# Mutations in a minibinder against an archaeal Mrr domain protein

The target was the restriction endonuclease type IV Mrr domain-containing protein of a Candidatus Aenigmatarchaeota archaeon.

Target sequence: MVNLYRRGRIGEKKVANYLKEKGFKIVRRSKGSRGPYDIYARKGENKYYIQVKTGSARATSKEIRRLRSVAKKRGGVAVVIHRDKGKHKWKYLGHW

Starting binder sequence: MNEDLVLDAAEMASRLKKEKLSAEEFAKKAIREFKRIFKKYGIENYSSRPEILGPDRASVEFNIEDFRVRFIQLGPDELDLWIEEK

Backbone model:
Amino acid sequence: MVNLYRRGRIGEKKVANYLKEKGFKIVRRSKGSRGPYDIYARKGENKYYIQVKTGSARATSKEIRRLRSVAKKRGGVAVVIHRDKGKHKWKYLGHW
Amino acid sequence: MNEDLVLDAAEMASRLKKEKLSAEEFAKKAIREFKRIFKKYGIENYSSRPEILGPDRASVEFNIEDFRVRFIQLGPDELDLWIEEK
């Protein structure tokens, strides 16, 4: 595995810490290396299935469809968080 | 865009899903709920465009200067919320 794998894991941890500061309870970071989401978290009544993208990376249409499908099946909200240079952008893709 | 707005919208969507609204009820309540949310965050200048697509299918698009909201009813208890910076 190369620098992309390590950078992805570092970015996920930073996003998880950011979410904790926003009052989320982080239930789980992904099971293994290839889940449809990177972070599973809860806040209020909502379950959040979160994919993290860093730098120039963007979620593809296929990744978004997979994320929305898991959120719909499990009754939660699909989220993509793009972290670049310490800034977070949120894209809500929820299915209820 | 203020992430607390996004969280408020997600919580509001969860509440509306439980009501199992008709398309007309969804469109009216979506507009009302987002008017309240936008006012809370100081957003006064935006447009809304509702579309009735079937008896339990509708969409409302809100256009703000720097972001767009698409709030979609896919069925009586299936909603989809899309918030995206321009």

All structures and binding outcomes here were predicted by computation, and none was measured.

## Design 1: Lys17→Leu

Lys17→Leu, in the binder's first helix, left predicted binding about unchanged. Leucine lay against target Trp96 as lysine had, suggesting that either aliphatic chain could serve there. Some contacts elsewhere disappeared, including the hydrogen bond from binder Ser14 to target Asn46. The starting design remained the parent.

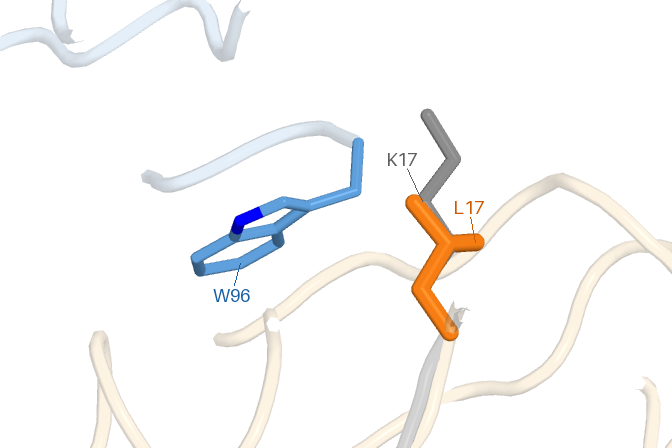
Lys17→Leu beside target Trp96, with the old binder overlaid on the new pose, the old side chain gray, the new one orange and the target residue blue. The close-ups each come from a single predicted structure, whose polar contacts are dashed; a bond that most other predictions lack is treated as absent in the text.

## Design 2: Glu3→Val

The calculation neither favored nor disfavored Glu3→Val, near the start of that helix. Glutamate had rested on target Trp90, whereas valine met target Tyr18, apparently an even trade of aromatic partners. The mutation was not kept.

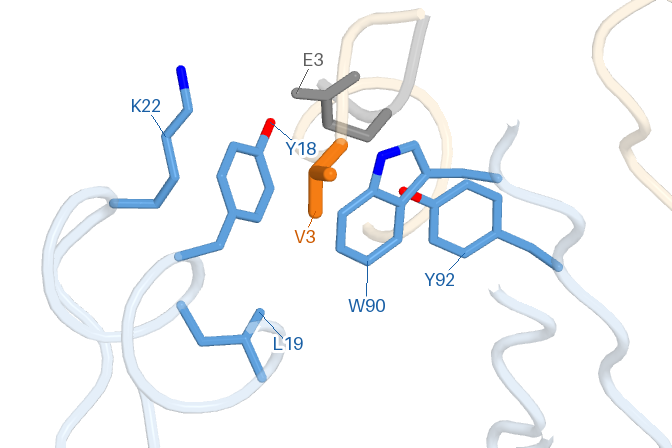
Glu3→Val with target Tyr18, Leu19, Lys22, Trp90 and Tyr92.

## Design 3: Val6→Ile

With Val6→Ile, the modelled interaction held steady. Both branched side chains reached from the helix to target Trp90 and Tyr92, so the extra carbon seemed to be tolerated without adding much. Valine stayed.

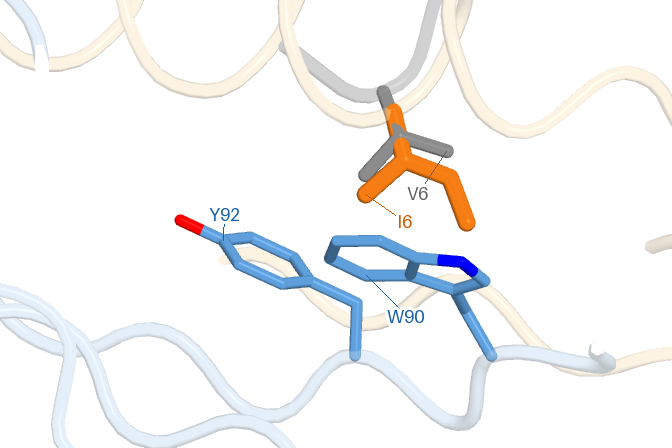
Val6→Ile next to target Trp90 and Tyr92.

## Design 4: Asp77→Thr

Asp77→Thr made no appreciable difference to predicted binding. This binder loop residue had only grazed target Trp96, and threonine found no lasting partner. Small gains elsewhere, such as binder Trp82 meeting target Arg68, did not displace the parent.

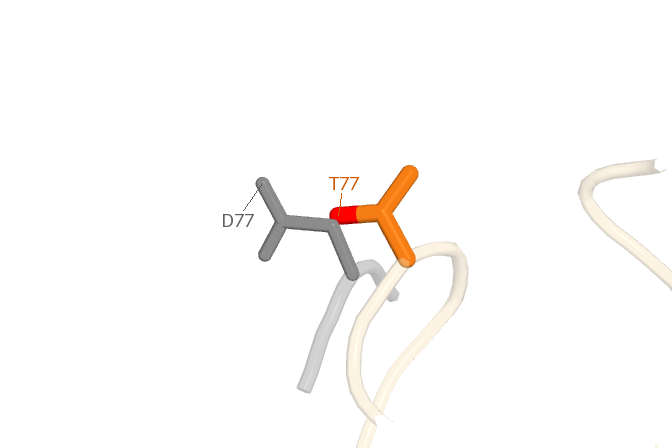
Asp77→Thr, with no target residue near enough to draw.

## Design 5: Ser14→Glu

Ser14→Glu was predicted to stabilize the complex. Serine had hydrogen-bonded to target Asn46, while the longer glutamate lay against target Trp96, plausibly through its methylene groups.

The helix's other contacts shifted too. Binder Glu3 left target Trp90 and formed a salt bridge with target Lys43, and binder Leu7 exchanged target Phe24 and Trp90 for Asn46. The benefit may have come from this whole rearrangement. This design became the parent.

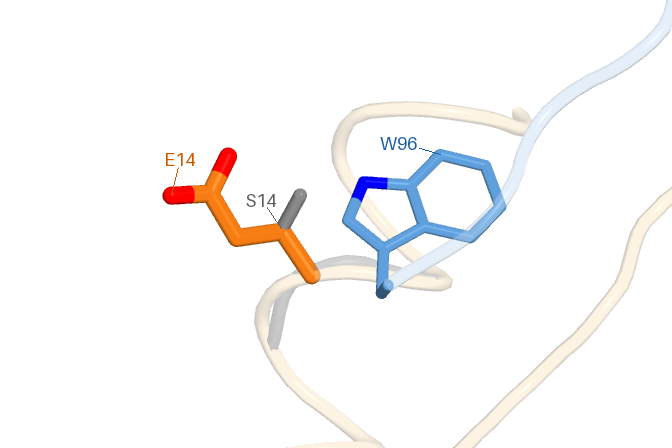
Ser14→Glu beside target Trp96, with the old binder overlaid on the new pose.

## Design 6: Glu44→Lys

The modelled interaction got weaker with Glu44→Lys, a charge reversal in a binder loop. Neither residue held a steady contact with the target, so the contacts did not explain the result. Added positive charge might have been unwelcome near this lysine- and arginine-rich target. Glu44 was retained.

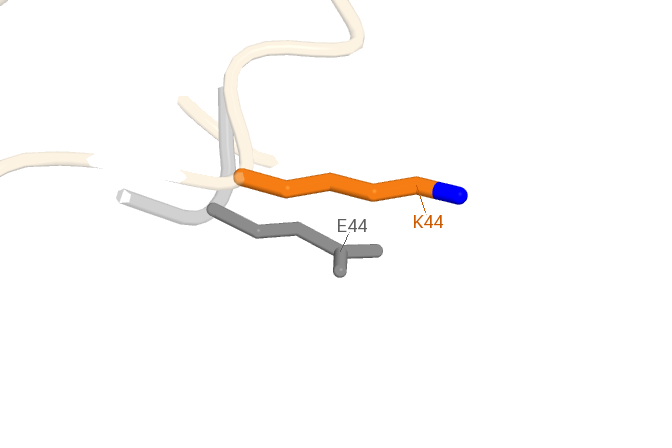
Glu44→Lys, too far from the target for any of its residues to appear.

## Design 7: Lys17→Tyr

Lys17→Tyr was expected to give a stronger binder. Tyrosine kept the helix's contact with target Trp96, although binder Glu78 lost its hydrogen bond to target His95. A flat ring may have suited the indole better than an aliphatic chain, consistent with leucine's neutral result on the earlier parent. Tyr17 was carried forward alongside Glu14.

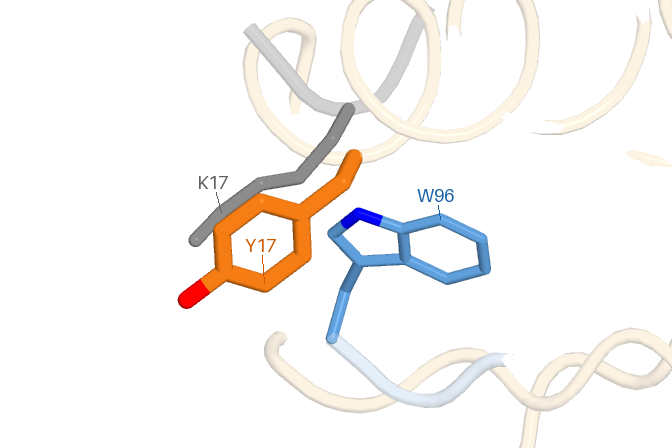
Lys17→Tyr against target Trp96.

## Design 8: Ala10→Met

The modelled interface deteriorated sharply with Ala10→Met. In the parent, this mid-helix alanine touched target Trp96; methionine reached target Tyr48 as well. However, the binder lost the pairings of Glu3 with target Lys43, Leu7 with target Asn46 and Ile83 with target Tyr92, while its Glu3 and Asp4 engaged target Tyr18. Accommodating methionine may have shifted the helix into a poorer position, and the mutation was dropped.

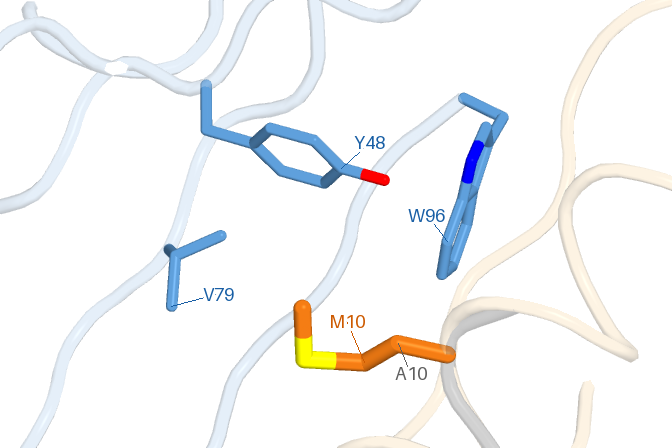
Ala10→Met with target Tyr48, Val79 and Trp96, the old binder overlaid on the new pose.

## Design 9: Lys86→Tyr

Lys86→Tyr, at the binder's C-terminus, was disfavored by the calculation. Lysine had only brushed target Lys89, and the tyrosine variant made a backbone hydrogen bond with that residue. This apparent gain left the poorer outcome unexplained. The parent stood.

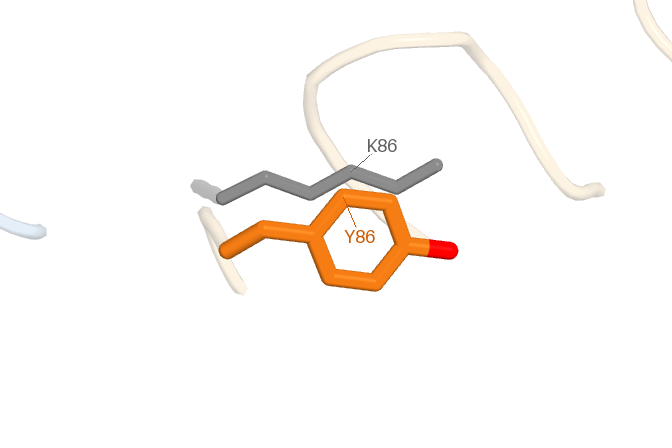
Lys86→Tyr, with no target residue within drawing range.

## Design 10: Glu3→Pro

Glu3→Pro was predicted to destabilize the complex severely. Glutamate by then leaned on target Phe24 and paired with target Lys43, whereas proline sat against target Trp90. The binder also lost contacts between Ala10 and target Trp96 and between Asp80 and target Arg68.

Valine had been tolerated here before the Lys43 salt bridge existed, so the charge may have mattered only in the newer arrangement. Proline's rigid backbone could also have contributed. Glu3 stayed.

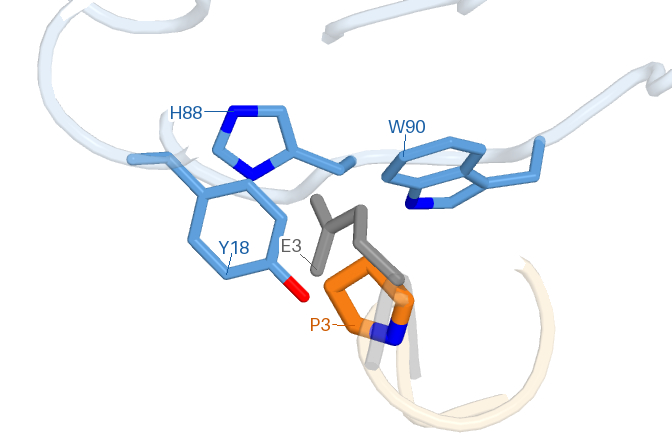
Glu3→Pro with target Tyr18, His88 and Trp90, the old binder overlaid on the new pose.

## Design 11: Glu14→Tyr

A much weaker binder was expected from Glu14→Tyr. The ring still touched target Trp96, but the helix lost its links to target Lys43 and Asn46, and binder Glu85 lost its backbone hydrogen bond with target Trp90. Position 14 seemed to suit a slender, acidic side chain better than either short serine or bulky tyrosine. The parent was unchanged.

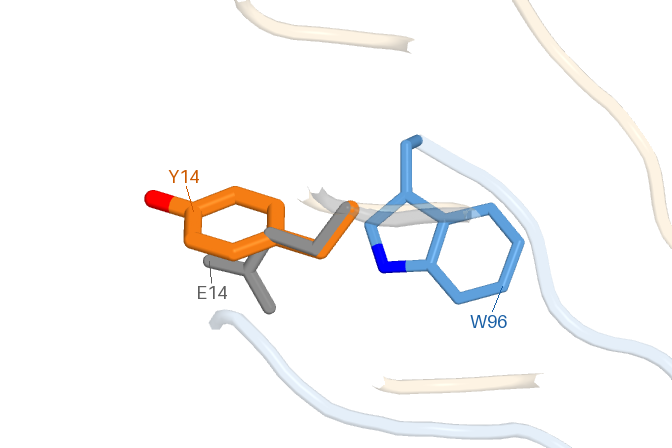
Glu14→Tyr beside target Trp96, with the old binder overlaid on the new pose.

## Design 12: Leu79→Trp

The calculation strongly disfavored Leu79→Trp, in the binder's fourth strand. Leucine had met target Trp96 through both its side chain and a backbone hydrogen bond. The variant could not be placed reliably on the target, so its contacts were unknown. The large indole may have crowded the strand pairing, and leucine was kept.

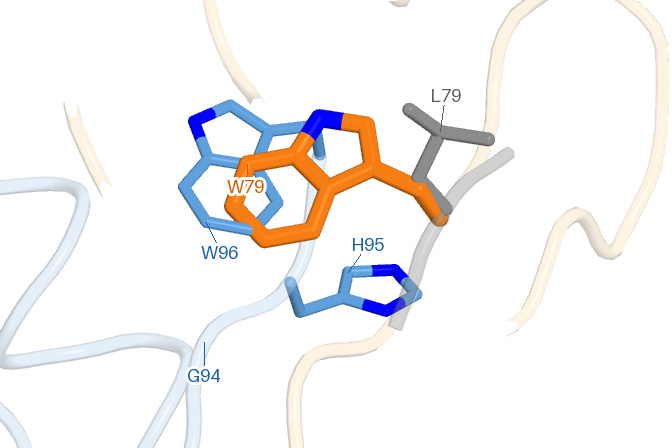
Leu79→Trp overlaid on the earlier design's pose, with target Gly94, His95 and Trp96.

## Design 13: Ala10→Phe

With Ala10→Phe, the modelled interface improved. Alanine had reached only target Trp96, while phenylalanine spread across target Val77, Tyr92, Leu93, Gly94 and Trp96 without disturbing other contacts. Since methionine had fared so poorly on the same parent, shape probably mattered more than added hydrophobic bulk: the flat ring appeared to fill the space above the target's strands. This design became the parent.

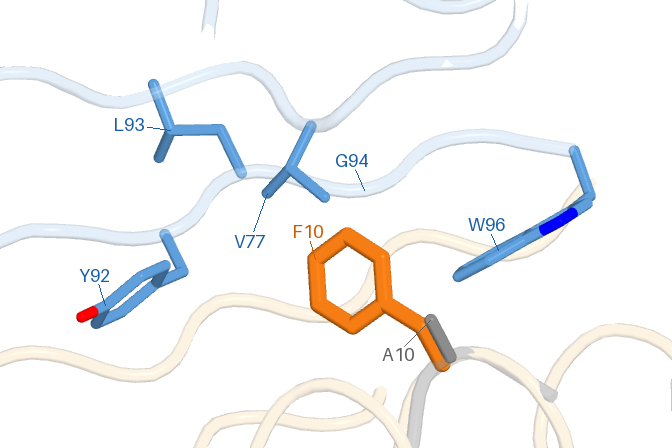
Ala10→Phe among target Val77, Tyr92, Leu93, Gly94 and Trp96.

## Design 14: Asp80→Phe

The modelled interaction got far weaker with Asp80→Phe. From the fourth strand, aspartate had formed a salt bridge with target Arg68 and a hydrogen bond with target His95. Phenylalanine could make neither and settled against target Leu93. Binder Phe10 also lost target Val77, and the helix lost target Lys43 and Asn46. A nonpolar contact seemed a poor substitute for the polar pairings, and Asp80 was retained.

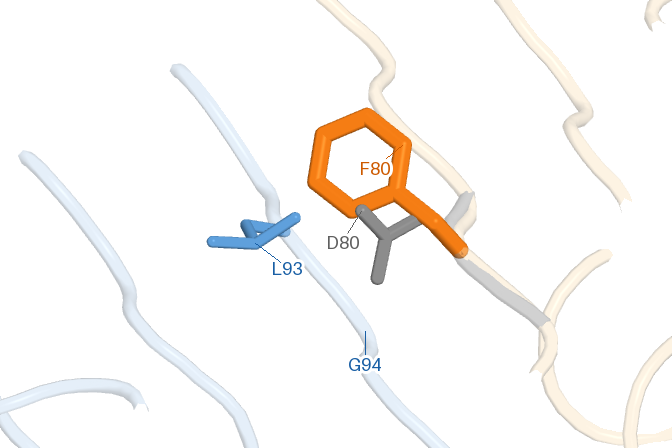
Asp80→Phe with target Leu93 and Gly94, the old binder overlaid on the new pose.

## Design 15: Leu7→Lys

Predicted binding was essentially the same with Leu7→Lys. Leucine had rested against target Asn46, which lysine only skimmed, and binder Glu84 lost its salt bridge with target Lys91. Neither contact appeared decisive, and the parent was kept.

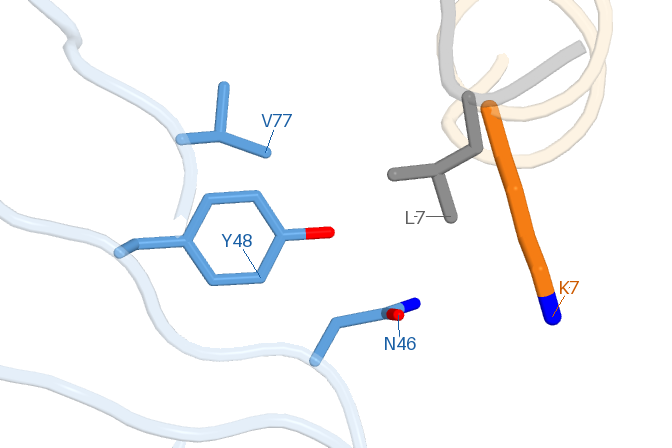
Leu7→Lys near target Asn46, Tyr48 and Val77.

## Design 16: Glu78→Asp

Glu78→Asp left the modelled interface about as good as before. Glutamate, on the fourth strand, had lain against target His95; the shorter aspartate made only glancing contact with His95 and Trp96. That extra reach apparently contributed little, and the mutation was not adopted.

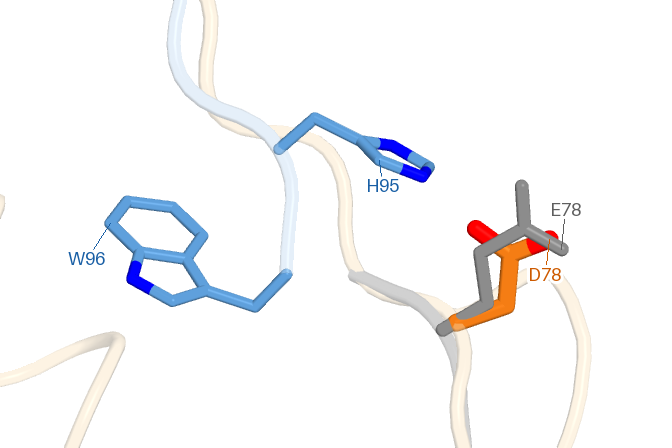
Glu78→Asp beside target His95 and Trp96.

## Ala10→Phe/Ser14→Glu/Lys17→Tyr

The best design overall was design 13, which carried these three helix mutations. It was expected to be a much stronger binder than the starting design, and its interface was predicted with confidence.

Final binder sequence: MNEDLVLDAFEMAERLYKEKLSAEEFAKKAIREFKRIFKKYGIENYSSRPEILGPDRASVEFNIEDFRVRFIQLGPDELDLWIEEK

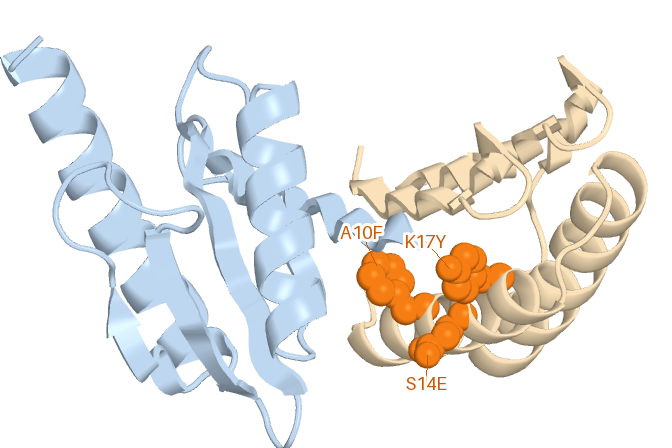
The whole final complex, with the target pale blue, the binder pale orange and the side chains that differ from the start as orange spheres.

## What the predictions favored

The modelled interface rested on a strand and a helix. Binder Leu79, Leu81, Ile83 and Glu85 made backbone hydrogen bonds with target Trp96, Gly94, Tyr92 and Trp90, respectively. Along that strand, the predictions favored leucine over tryptophan at 79, and aspartate over phenylalanine at 80, facing target Arg68 and His95. Binder Trp82 covered target Ile64 and Leu93, though it was never varied.

On the helix, target Trp96 was the main partner. The calculation preferred a flat aromatic ring at binder position 10, glutamate at 14 and tyrosine at 17, with Glu3 paired to target Lys43. The conservative changes tried at binder positions 6 and 78, and the substitutions at 7 and 77, made little difference.

The predictions argued against methionine at 10, tyrosine at 14 and proline at 3, each of which disrupted contacts beyond its own site. They also disfavored lysine at 44 and tyrosine at 86, for less clear reasons. Overall, they favored side chains that filled the space around target Trp96 while preserving the strand pairing and the salt bridges to target Lys43 and Arg68.